The starting design is an antibody Fv that sits against HsdS from Helicobacter pylori, touching a helix, nearby loops and both ends of the target chain. All structures and outcomes described here are computed predictions, and none has been tested by experiment.

Target sequence: MSEWQTFCLKDLGKIVGGATPPTNNPKNYGNKIAWITPKDLSTLQGRYIKKGSRSISRLGFKSCSCALLPKHAILFSSRAPIGYVAIAKKRLCTNQGFKSIIPNKKIYFEFLYYLLKYHKDNISNIGGGTTFKKFQGLL

Starting design: VH: EVKLVESGEGLVKPGGSLKLSCAASGFDPLVLLQSWVRQTPEKRLDWVAYIKGNDMSKYYADTVKGRFTISRDNARNTLYLQMSSLKSEDTAMYYCTRRIYSTKTGYIEVWGTGTTVTVSS VL: DIVMTQSQKFMSTSVGDRVSVTCKASQNVNKYVAWYQQKSGQSPKVVIYSASTRQSGVPDRFTGSGSGTDFTLTISNVQSEDLAEYFCHQRYSTSRTFGGGTKLEIK

The predicted pose of the binder on its target:
Amino acid sequence: MSEWQTFCLKDLGKIVGGATPPTNNPKNYGNKIAWITPKDLSTLQGRYIKKGSRSISRLGFKSCSCALLPKHAILFSSRAPIGYVAIAKKRLCTNQGFKSIIPNKKIYFEFLYYLLKYHKDNISNIGGGTTFKKFQGLL
Amino acid sequence: EVKLVESGEGLVKPGGSLKLSCAASGFDPLVLLQSWVRQTPEKRLDWVAYIKGNDMSKYYADTVKGRFTISRDNARNTLYLQMSSLKSEDTAMYYCTRRIYSTKTGYIEVWGTGTTVTVSS
Amino acid sequence: DIVMTQSQKFMSTSVGDRVSVTCKASQNVNKYVAWYQQKSGQSPKVVIYSASTRQSGVPDRFTGSGSGTDFTLTISNVQSEDLAEYFCHQRYSTSRTFGGGTKLEIK
Repeated sequence: MSEWQTFCLKDLGKIVGGATPPTNNPKNYGNKIAWITPKDLSTLQGRYIKKGSRSISRLGFKSCSCALLPKHAILFSSRAPIGYVAIAKKRLCTNQGFKSIIPNKKIYFEFLYYLLKYHKDNISNIGGGTTFKKFQGLL
Repeated sequence: EVKLVESGEGLVKPGGSLKLSCAASGFDPLVLLQSWVRQTPEKRLDWVAYIKGNDMSKYYADTVKGRFTISRDNARNTLYLQMSSLKSEDTAMYYCTRRIYSTKTGYIEVWGTGTTVTVSS
Repeated sequence: DIVMTQSQKFMSTSVGDRVSVTCKASQNVNKYVAWYQQKSGQSPKVVIYSASTRQSGVPDRFTGSGSGTDFTLTISNVQSEDLAEYFCHQRYSTSRTFGGGTKLEIK
């Protein structure tokens, strides 16, 4: 009934890390799968991203522990620097500088983007096990 | 700055229909268009309809329930109010509202300039 | 619906005075009350939210107080630009009802 809501990180969605394919094999890189780094977000205009400065091949994707994020997953940079936030415009993956959130079915993904963007200092340790960090979202 | 522009004003007869639109414009990164509020000629403020930001649930004032439908087009960043079975007491200035969240204060609420709906014979 | 009652429809004041506008909720709304200022010909503007928090840009002479069912907007050292209609608004429930308004006038 109350308009005010408090959220815990574990209740927002699945937290997913990224990876970097071994750079000593150039066949790991190509034009097949969008692969995002925090640097790609530093110049982003708006809140959506669909590609970075380079992509990885299917071989590159299989060569590391990358996960393929669905459309509307929320990218959150967790290092170098902490706090860039973007919405995946299509399926893509990230390097290890991210702790991204795949929203659960009950939460609207643009609300999740807002929540992360404006509470980034309170969520800098995102992706650690169960957490009871509380965020306020006024609906 | 972000601006909210309502449109769809009109003069309609009782029983008629009208659709209002509210668009957010500018370069601002996120606008959660959320609600319609109206002000009667007597200056009373009545809430009309509201979309919860987190789960997109829709809520209506009892006086409009079943007659009005709030909807949102996220691709166009546009909020709508479809009005039907209009009554003379629906005559008002209609405002859309939204929230802009701030890390210090929680949020700032912004209202548009309003669009007029007149229901009379 | 939660009824928000502003018992004074009109209040007269003079520049420099202190005035208090009251609002009663028909049930407990915690601190989820906002105060709006509406000047002639303009859209309403939030001046206080969460019962006592000033909106950015609102002068210190505006203070809000209360929780539960009884809420007060106080304007100290009233200025001519403060002459407006003031509405309380509850955000506790999804019904989001408003008070009937209190018009602040000179004399």

Numbering is sequential along each chain and follows no antibody scheme. Binder residues are marked heavy or light. Heavy L30 and heavy Y101 lie against Y114 of the target helix, while CDR-H2 meets target Y108, F111 and L139. Heavy R99 and light R96 both pair with target E3. Each edit is made on the best design so far, the incumbent, and judged against it.

## Design 1: light Y32L

Light Y32, in CDR-L1, rests against target W4. With leucine in its place, the design is predicted to bind worse. The variant cannot be placed reliably, so its contacts are unknown. A smaller aliphatic side chain may cover this end of the target less well than a ring does.

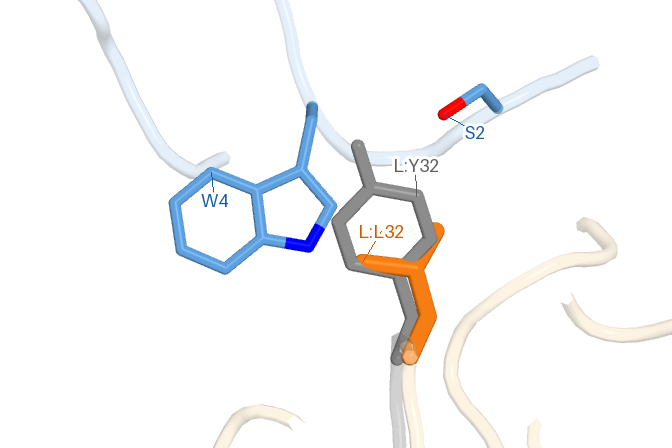
Light Y32L laid onto the incumbent's pose near target S2 and W4, with the old side chain gray, the new one orange and target residues blue. Dashes in these pictures mark polar contacts in a single prediction; the description keeps to bonds found in a majority of the models.

## Design 2: heavy R99Y

Heavy R99, in CDR-H3, forms a salt bridge with target E3, lies against L138 and hydrogen-bonds to the backbone of L138 and L139. Tyrosine comes out behind in the prediction. No dependable pose emerges, but a neutral ring probably cannot replace a guanidinium group that supplies both charge and several hydrogen-bond donors.

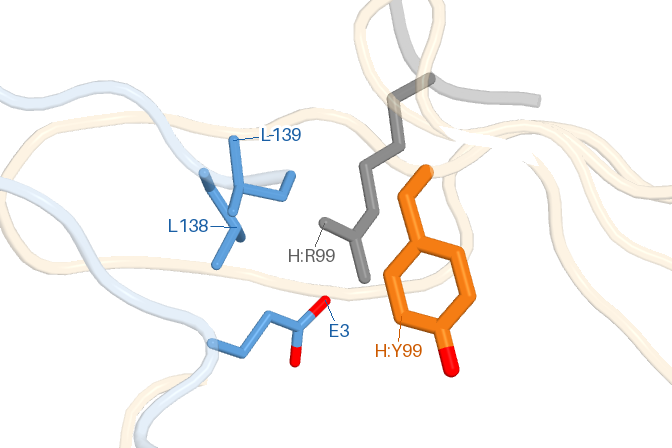
Heavy R99Y laid onto the incumbent's pose, with target E3, L138 and L139.

## Design 3: light R91V

Light R91, in CDR-L3, only grazes target E3. The valine variant is predicted to bind far worse, and its placement is uncertain. So faint a contact does not explain the loss. The arginine may support neighboring loops or contribute useful positive charge.

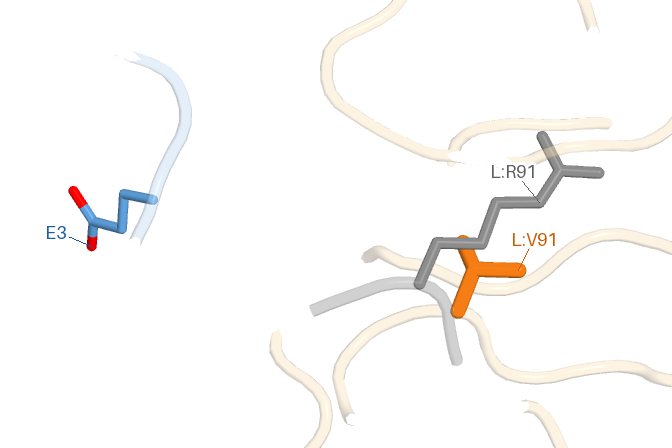
Light R91V beside target E3.

## Design 4: light R96E

This edit reverses the charge of light R96, the CDR-L3 salt-bridge partner of target E3. The prediction puts it far behind, with no settled pose. Replacing an ion pair with two carboxylates that repel each other is a likely cause.

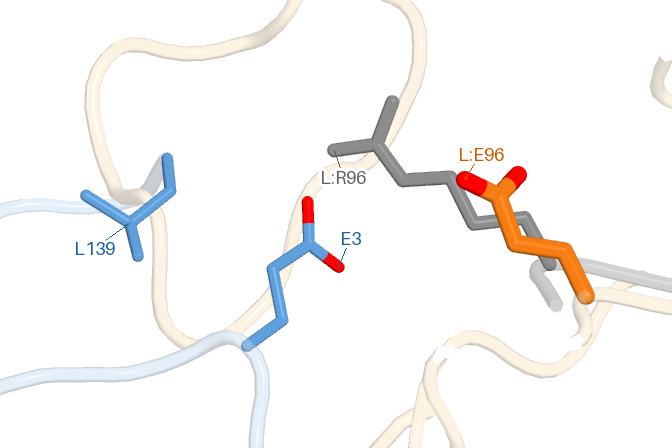
Light R96E laid onto the incumbent's pose, with target E3 and L139.

## Design 5: heavy Q34M

Heavy Q34, in CDR-H1, makes marginal contact with target L139. Methionine comes out ahead in the prediction, and this design becomes the incumbent.

The new side chain has no lasting contact with the target, but the binder shifts. Heavy L30 gains target F111 and Y118 while leaving Y113, and heavy L32 reaches target F135. Packing is lost between heavy N74 and target Y108, and between heavy Y101 and target Y114. The benefit therefore seems indirect: a less polar residue may reseat the loop so that its leucines meet the target's aromatic rings.

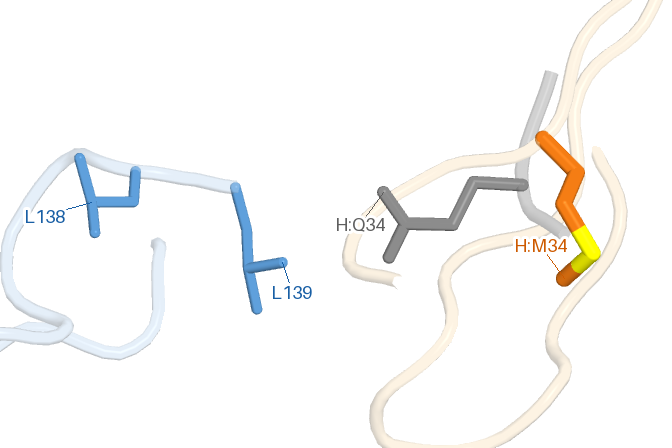
Heavy Q34M with target L138 and L139.

## Design 6: heavy N54F

Heavy N54, in CDR-H2, touches target F111 and L139 and shares a backbone-to-backbone hydrogen bond with Y108. With phenylalanine the design is predicted to bind better, and the edit is carried forward.

The backbone bond survives, and the new residue lies among target F7, K106, I107, F111 and K134. The ring probably fills a hydrophobic recess too large for asparagine, with the lysines perhaps contributing their aliphatic stems to its walls.

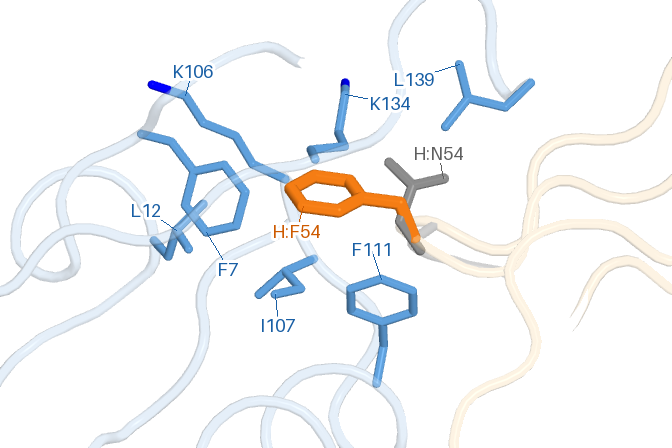
Heavy N54F among target F7, L12, K106, I107, F111, K134 and L139.

## Design 7: heavy L33Y

Heavy L33, in CDR-H1, brushes target L138. Tyrosine leaves the prediction about level, so the incumbent stays. The ring only skims target G137 and L138, which suggests that it buries little extra surface. Elsewhere, heavy F54 reaches target L12 and heavy Y101 hydrogen-bonds to target H119, without evident benefit.

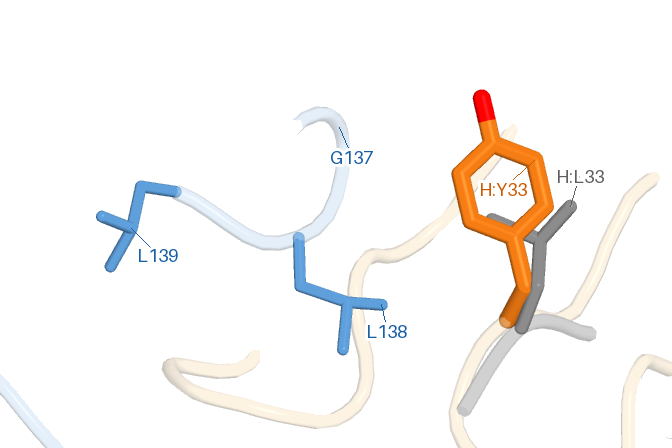
Heavy L33Y with target G137, L138 and L139.

## Design 8: light N30S

Light N30, in CDR-L1, is just within reach of target M1. The serine variant is predicted to bind about as well and is not kept. Serine makes no persistent contact, as might be expected of a rim position that contributes little.

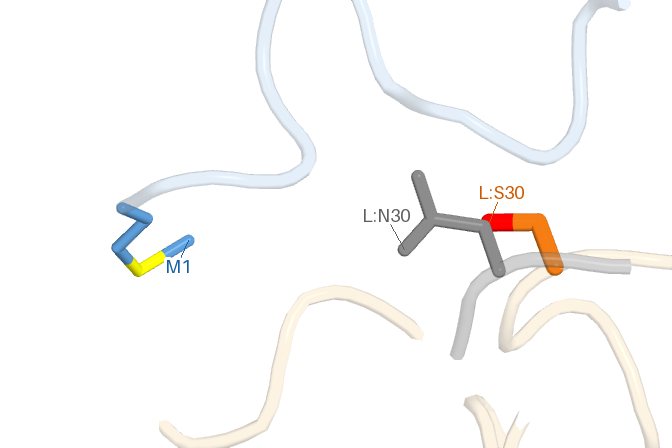
Light N30S near target M1.

## Design 9: light S50D

Light S50, in CDR-L2, hydrogen-bonds to target E3. Aspartate comes out roughly even in the prediction, and serine stays. The new side chain has no steady partner on the target, while heavy R72 in the framework gains a hydrogen bond to target Y108. Either the serine's bond is worth little or the new one offsets its loss.

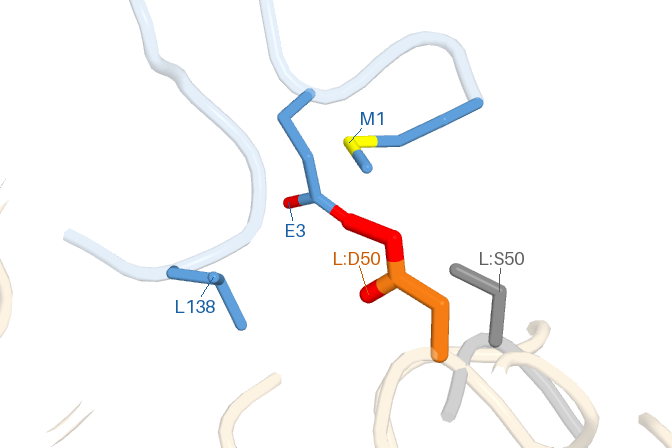
Light S50D with target M1, E3 and L138.

## Design 10: heavy P29V

In the incumbent, heavy P29 of CDR-H1 lies against Y114 and Y118 of the target helix. Valine falls far behind in the prediction. Without a trustworthy pose the cause is uncertain, but a side chain that branches so close to the backbone may fit this part of the loop poorly.

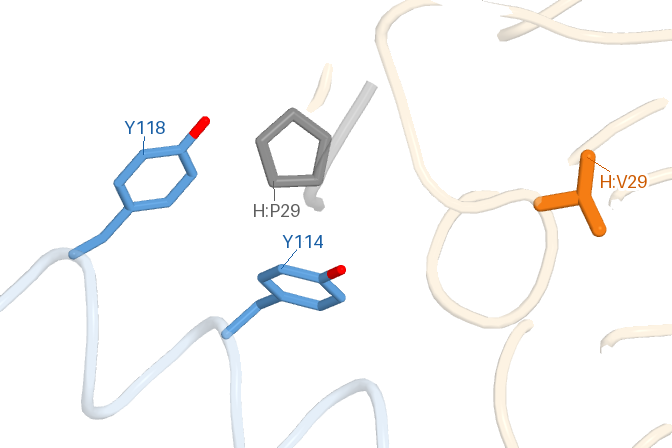
Heavy P29V laid onto the incumbent's pose, with target Y114 and Y118.

## Design 11: light S50K

Here lysine replaces light S50, the serine bonded to target E3. Predicted binding is about unchanged, and the edit is set aside. The lysine rests against E3 without forming a salt bridge, and light R96 loses a hydrogen bond to the backbone of target L139. Since serine, aspartate and lysine fare alike, charge seems to matter little at this position.

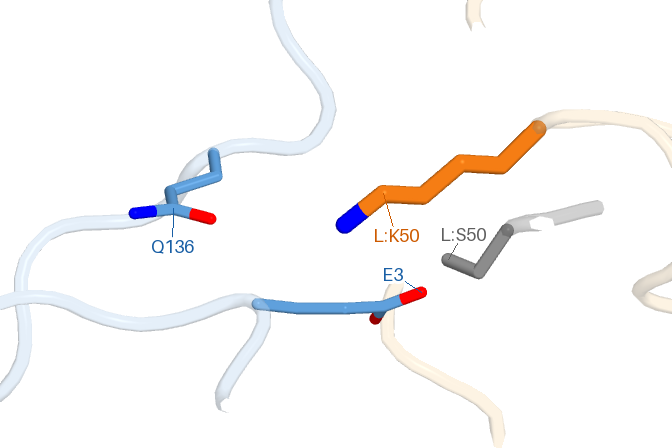
Light S50K with target E3 and Q136.

## Design 12: heavy K52M

Heavy K52, in CDR-H2, leans on target L138. Methionine roughly ties in the prediction, leaving the incumbent in place. It keeps the same contact, which probably depends on the nonpolar length of the side chain more than on a charged tip.

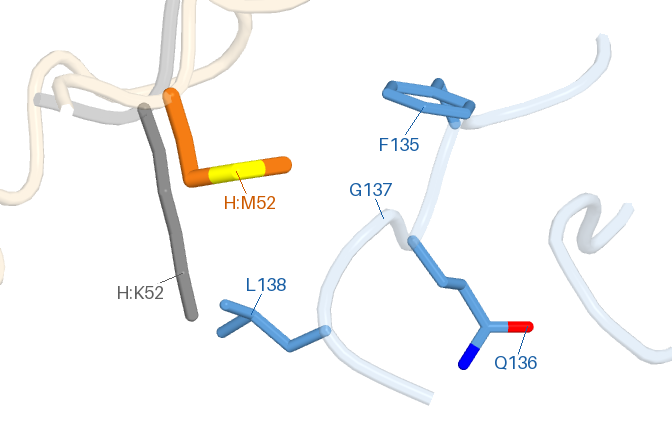
Heavy K52M with target F135, Q136, G137 and L138.

## Design 13: heavy P29Y

Tyrosine replaces heavy P29, the proline lying against target Y114 and Y118. This design is predicted to bind better and becomes the incumbent.

Heavy Y29 hydrogen-bonds through its backbone to target Y114. Around it, heavy D28 gains a salt bridge with target K117, heavy L30 reaches target F135, and heavy R72 hydrogen-bonds to target Y108. The gain may come from a rearranged loop more than from contacts of the ring itself. Removing proline frees a backbone NH, but valine does that too, so the shape of the replacement appears to matter.

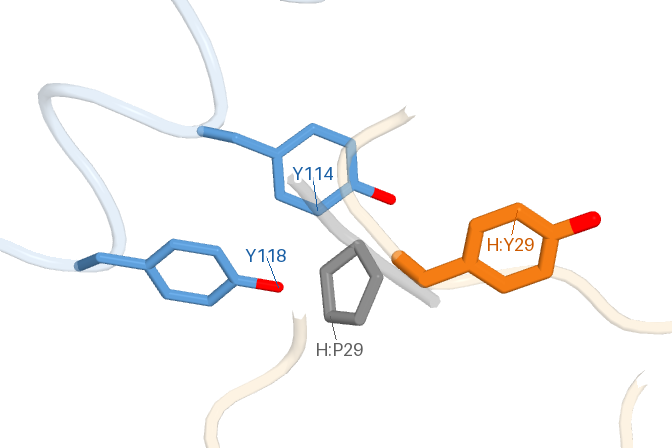
Heavy P29Y with target Y114 and Y118.

## Design 14: heavy L32K

Heavy L32, in CDR-H1, nestles among target F111, F135 and L138. With lysine, the design is predicted to bind far worse. No reliable pose is found. The likely cost is that of putting a charge among hydrophobic side chains, where it loses water and finds no counter-charge.

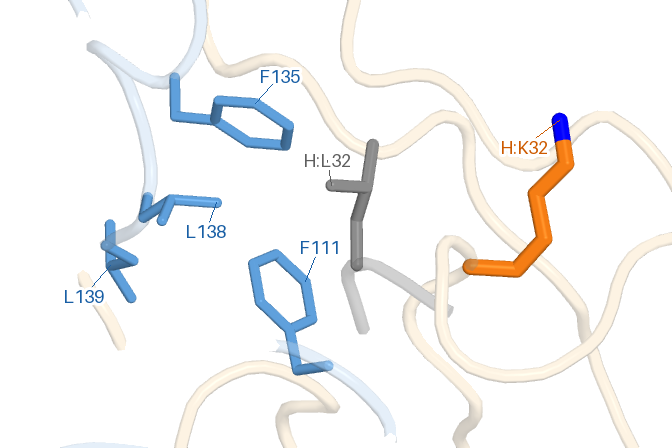
Heavy L32K with target F111, F135, L138 and L139.

## Design 15: heavy G53P

Heavy G53, in CDR-H2, lightly touches target Y108 and F111. The prediction places proline far behind. Although proline makes fuller contact with F111 and heavy F54 reaches target L12, the binder moves. Heavy D28 loses its salt bridge to target K117, heavy Y29 its bond to target Y114, and heavy L32 its contact with target F111. Glycine probably allows a backbone shape or a close approach that proline cannot.

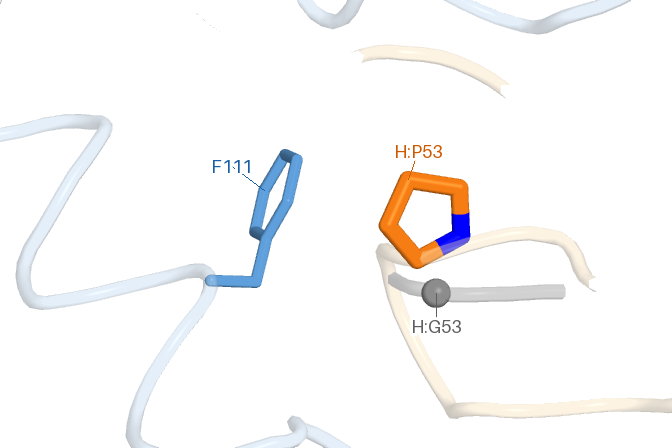
Heavy G53P beside target F111.

## Design 16: heavy D28F

Heavy D28, in CDR-H1, holds the salt bridge with target K117. Phenylalanine comes out behind in the prediction and is not kept. Its backbone hydrogen-bonds to target Y118, and heavy L30 gains target L115 and Y118. However, the salt bridge is gone, heavy Y29 loses its bond to target Y114, and heavy Y101 and T103 no longer lie against target Y118. These losses plausibly outweigh the gains.

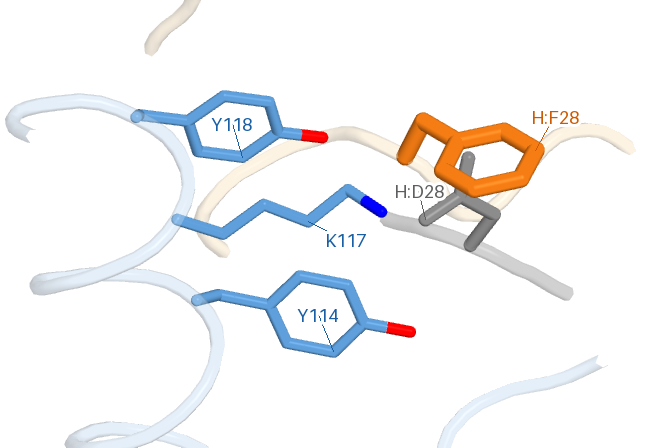
Heavy D28F with target Y114, K117 and Y118.

## What the target favors

The best design is design 13, which carries heavy P29Y/Q34M/N54F. It is predicted to bind far better than the start, and its interface is modelled with confidence.

Final design: VH: EVKLVESGEGLVKPGGSLKLSCAASGFDYLVLLMSWVRQTPEKRLDWVAYIKGFDMSKYYADTVKGRFTISRDNARNTLYLQMSSLKSEDTAMYYCTRRIYSTKTGYIEVWGTGTTVTVSS VL: DIVMTQSQKFMSTSVGDRVSVTCKASQNVNKYVAWYQQKSGQSPKVVIYSASTRQSGVPDRFTGSGSGTDFTLTISNVQSEDLAEYFCHQRYSTSRTFGGGTKLEIK

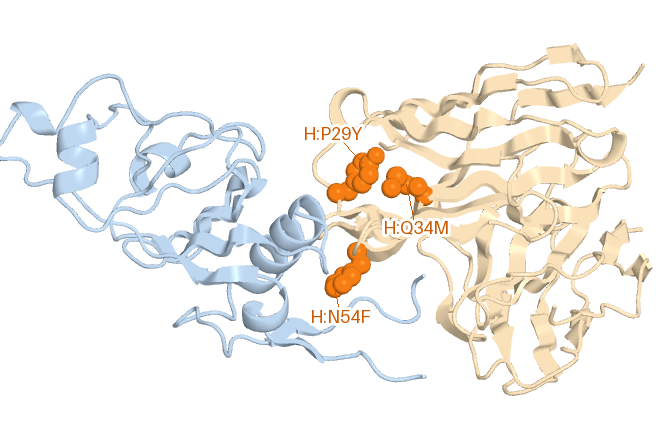
The whole final complex, with the target pale blue, the binder pale orange and the side chains of heavy P29Y/Q34M/N54F as orange spheres.

The predictions favor a hydrophobic center around target F111 and F135, served by leucines at heavy 30 and 32 and an aromatic ring at heavy 54. Polar contacts flank it: the carboxylate of heavy D28 pairs with target K117, and the backbones of heavy Y29 and F54 bond to target Y114 and Y108 respectively. Heavy Y101 and T103 cover target Y118. Loop shape appears to count as well, with tyrosine favored at heavy 29, methionine at heavy 34 and glycine at heavy 53.

Near the ends of the target chain, the predictions favor keeping tyrosine at light 32 and arginines at heavy 99, light 91 and light 96, although these positions are varied only in the starting design. In the final pose, heavy R99 and light R96 both hydrogen-bond to the backbone of target L139.

The changes to avoid, by the same predictions, are a positive charge at heavy 32, an acid at light 96, proline at heavy 53, valine at heavy 29 and a hydrophobic ring in place of heavy D28. The edits tried at heavy 33, heavy 52, light 30 and light 50 make little predicted difference.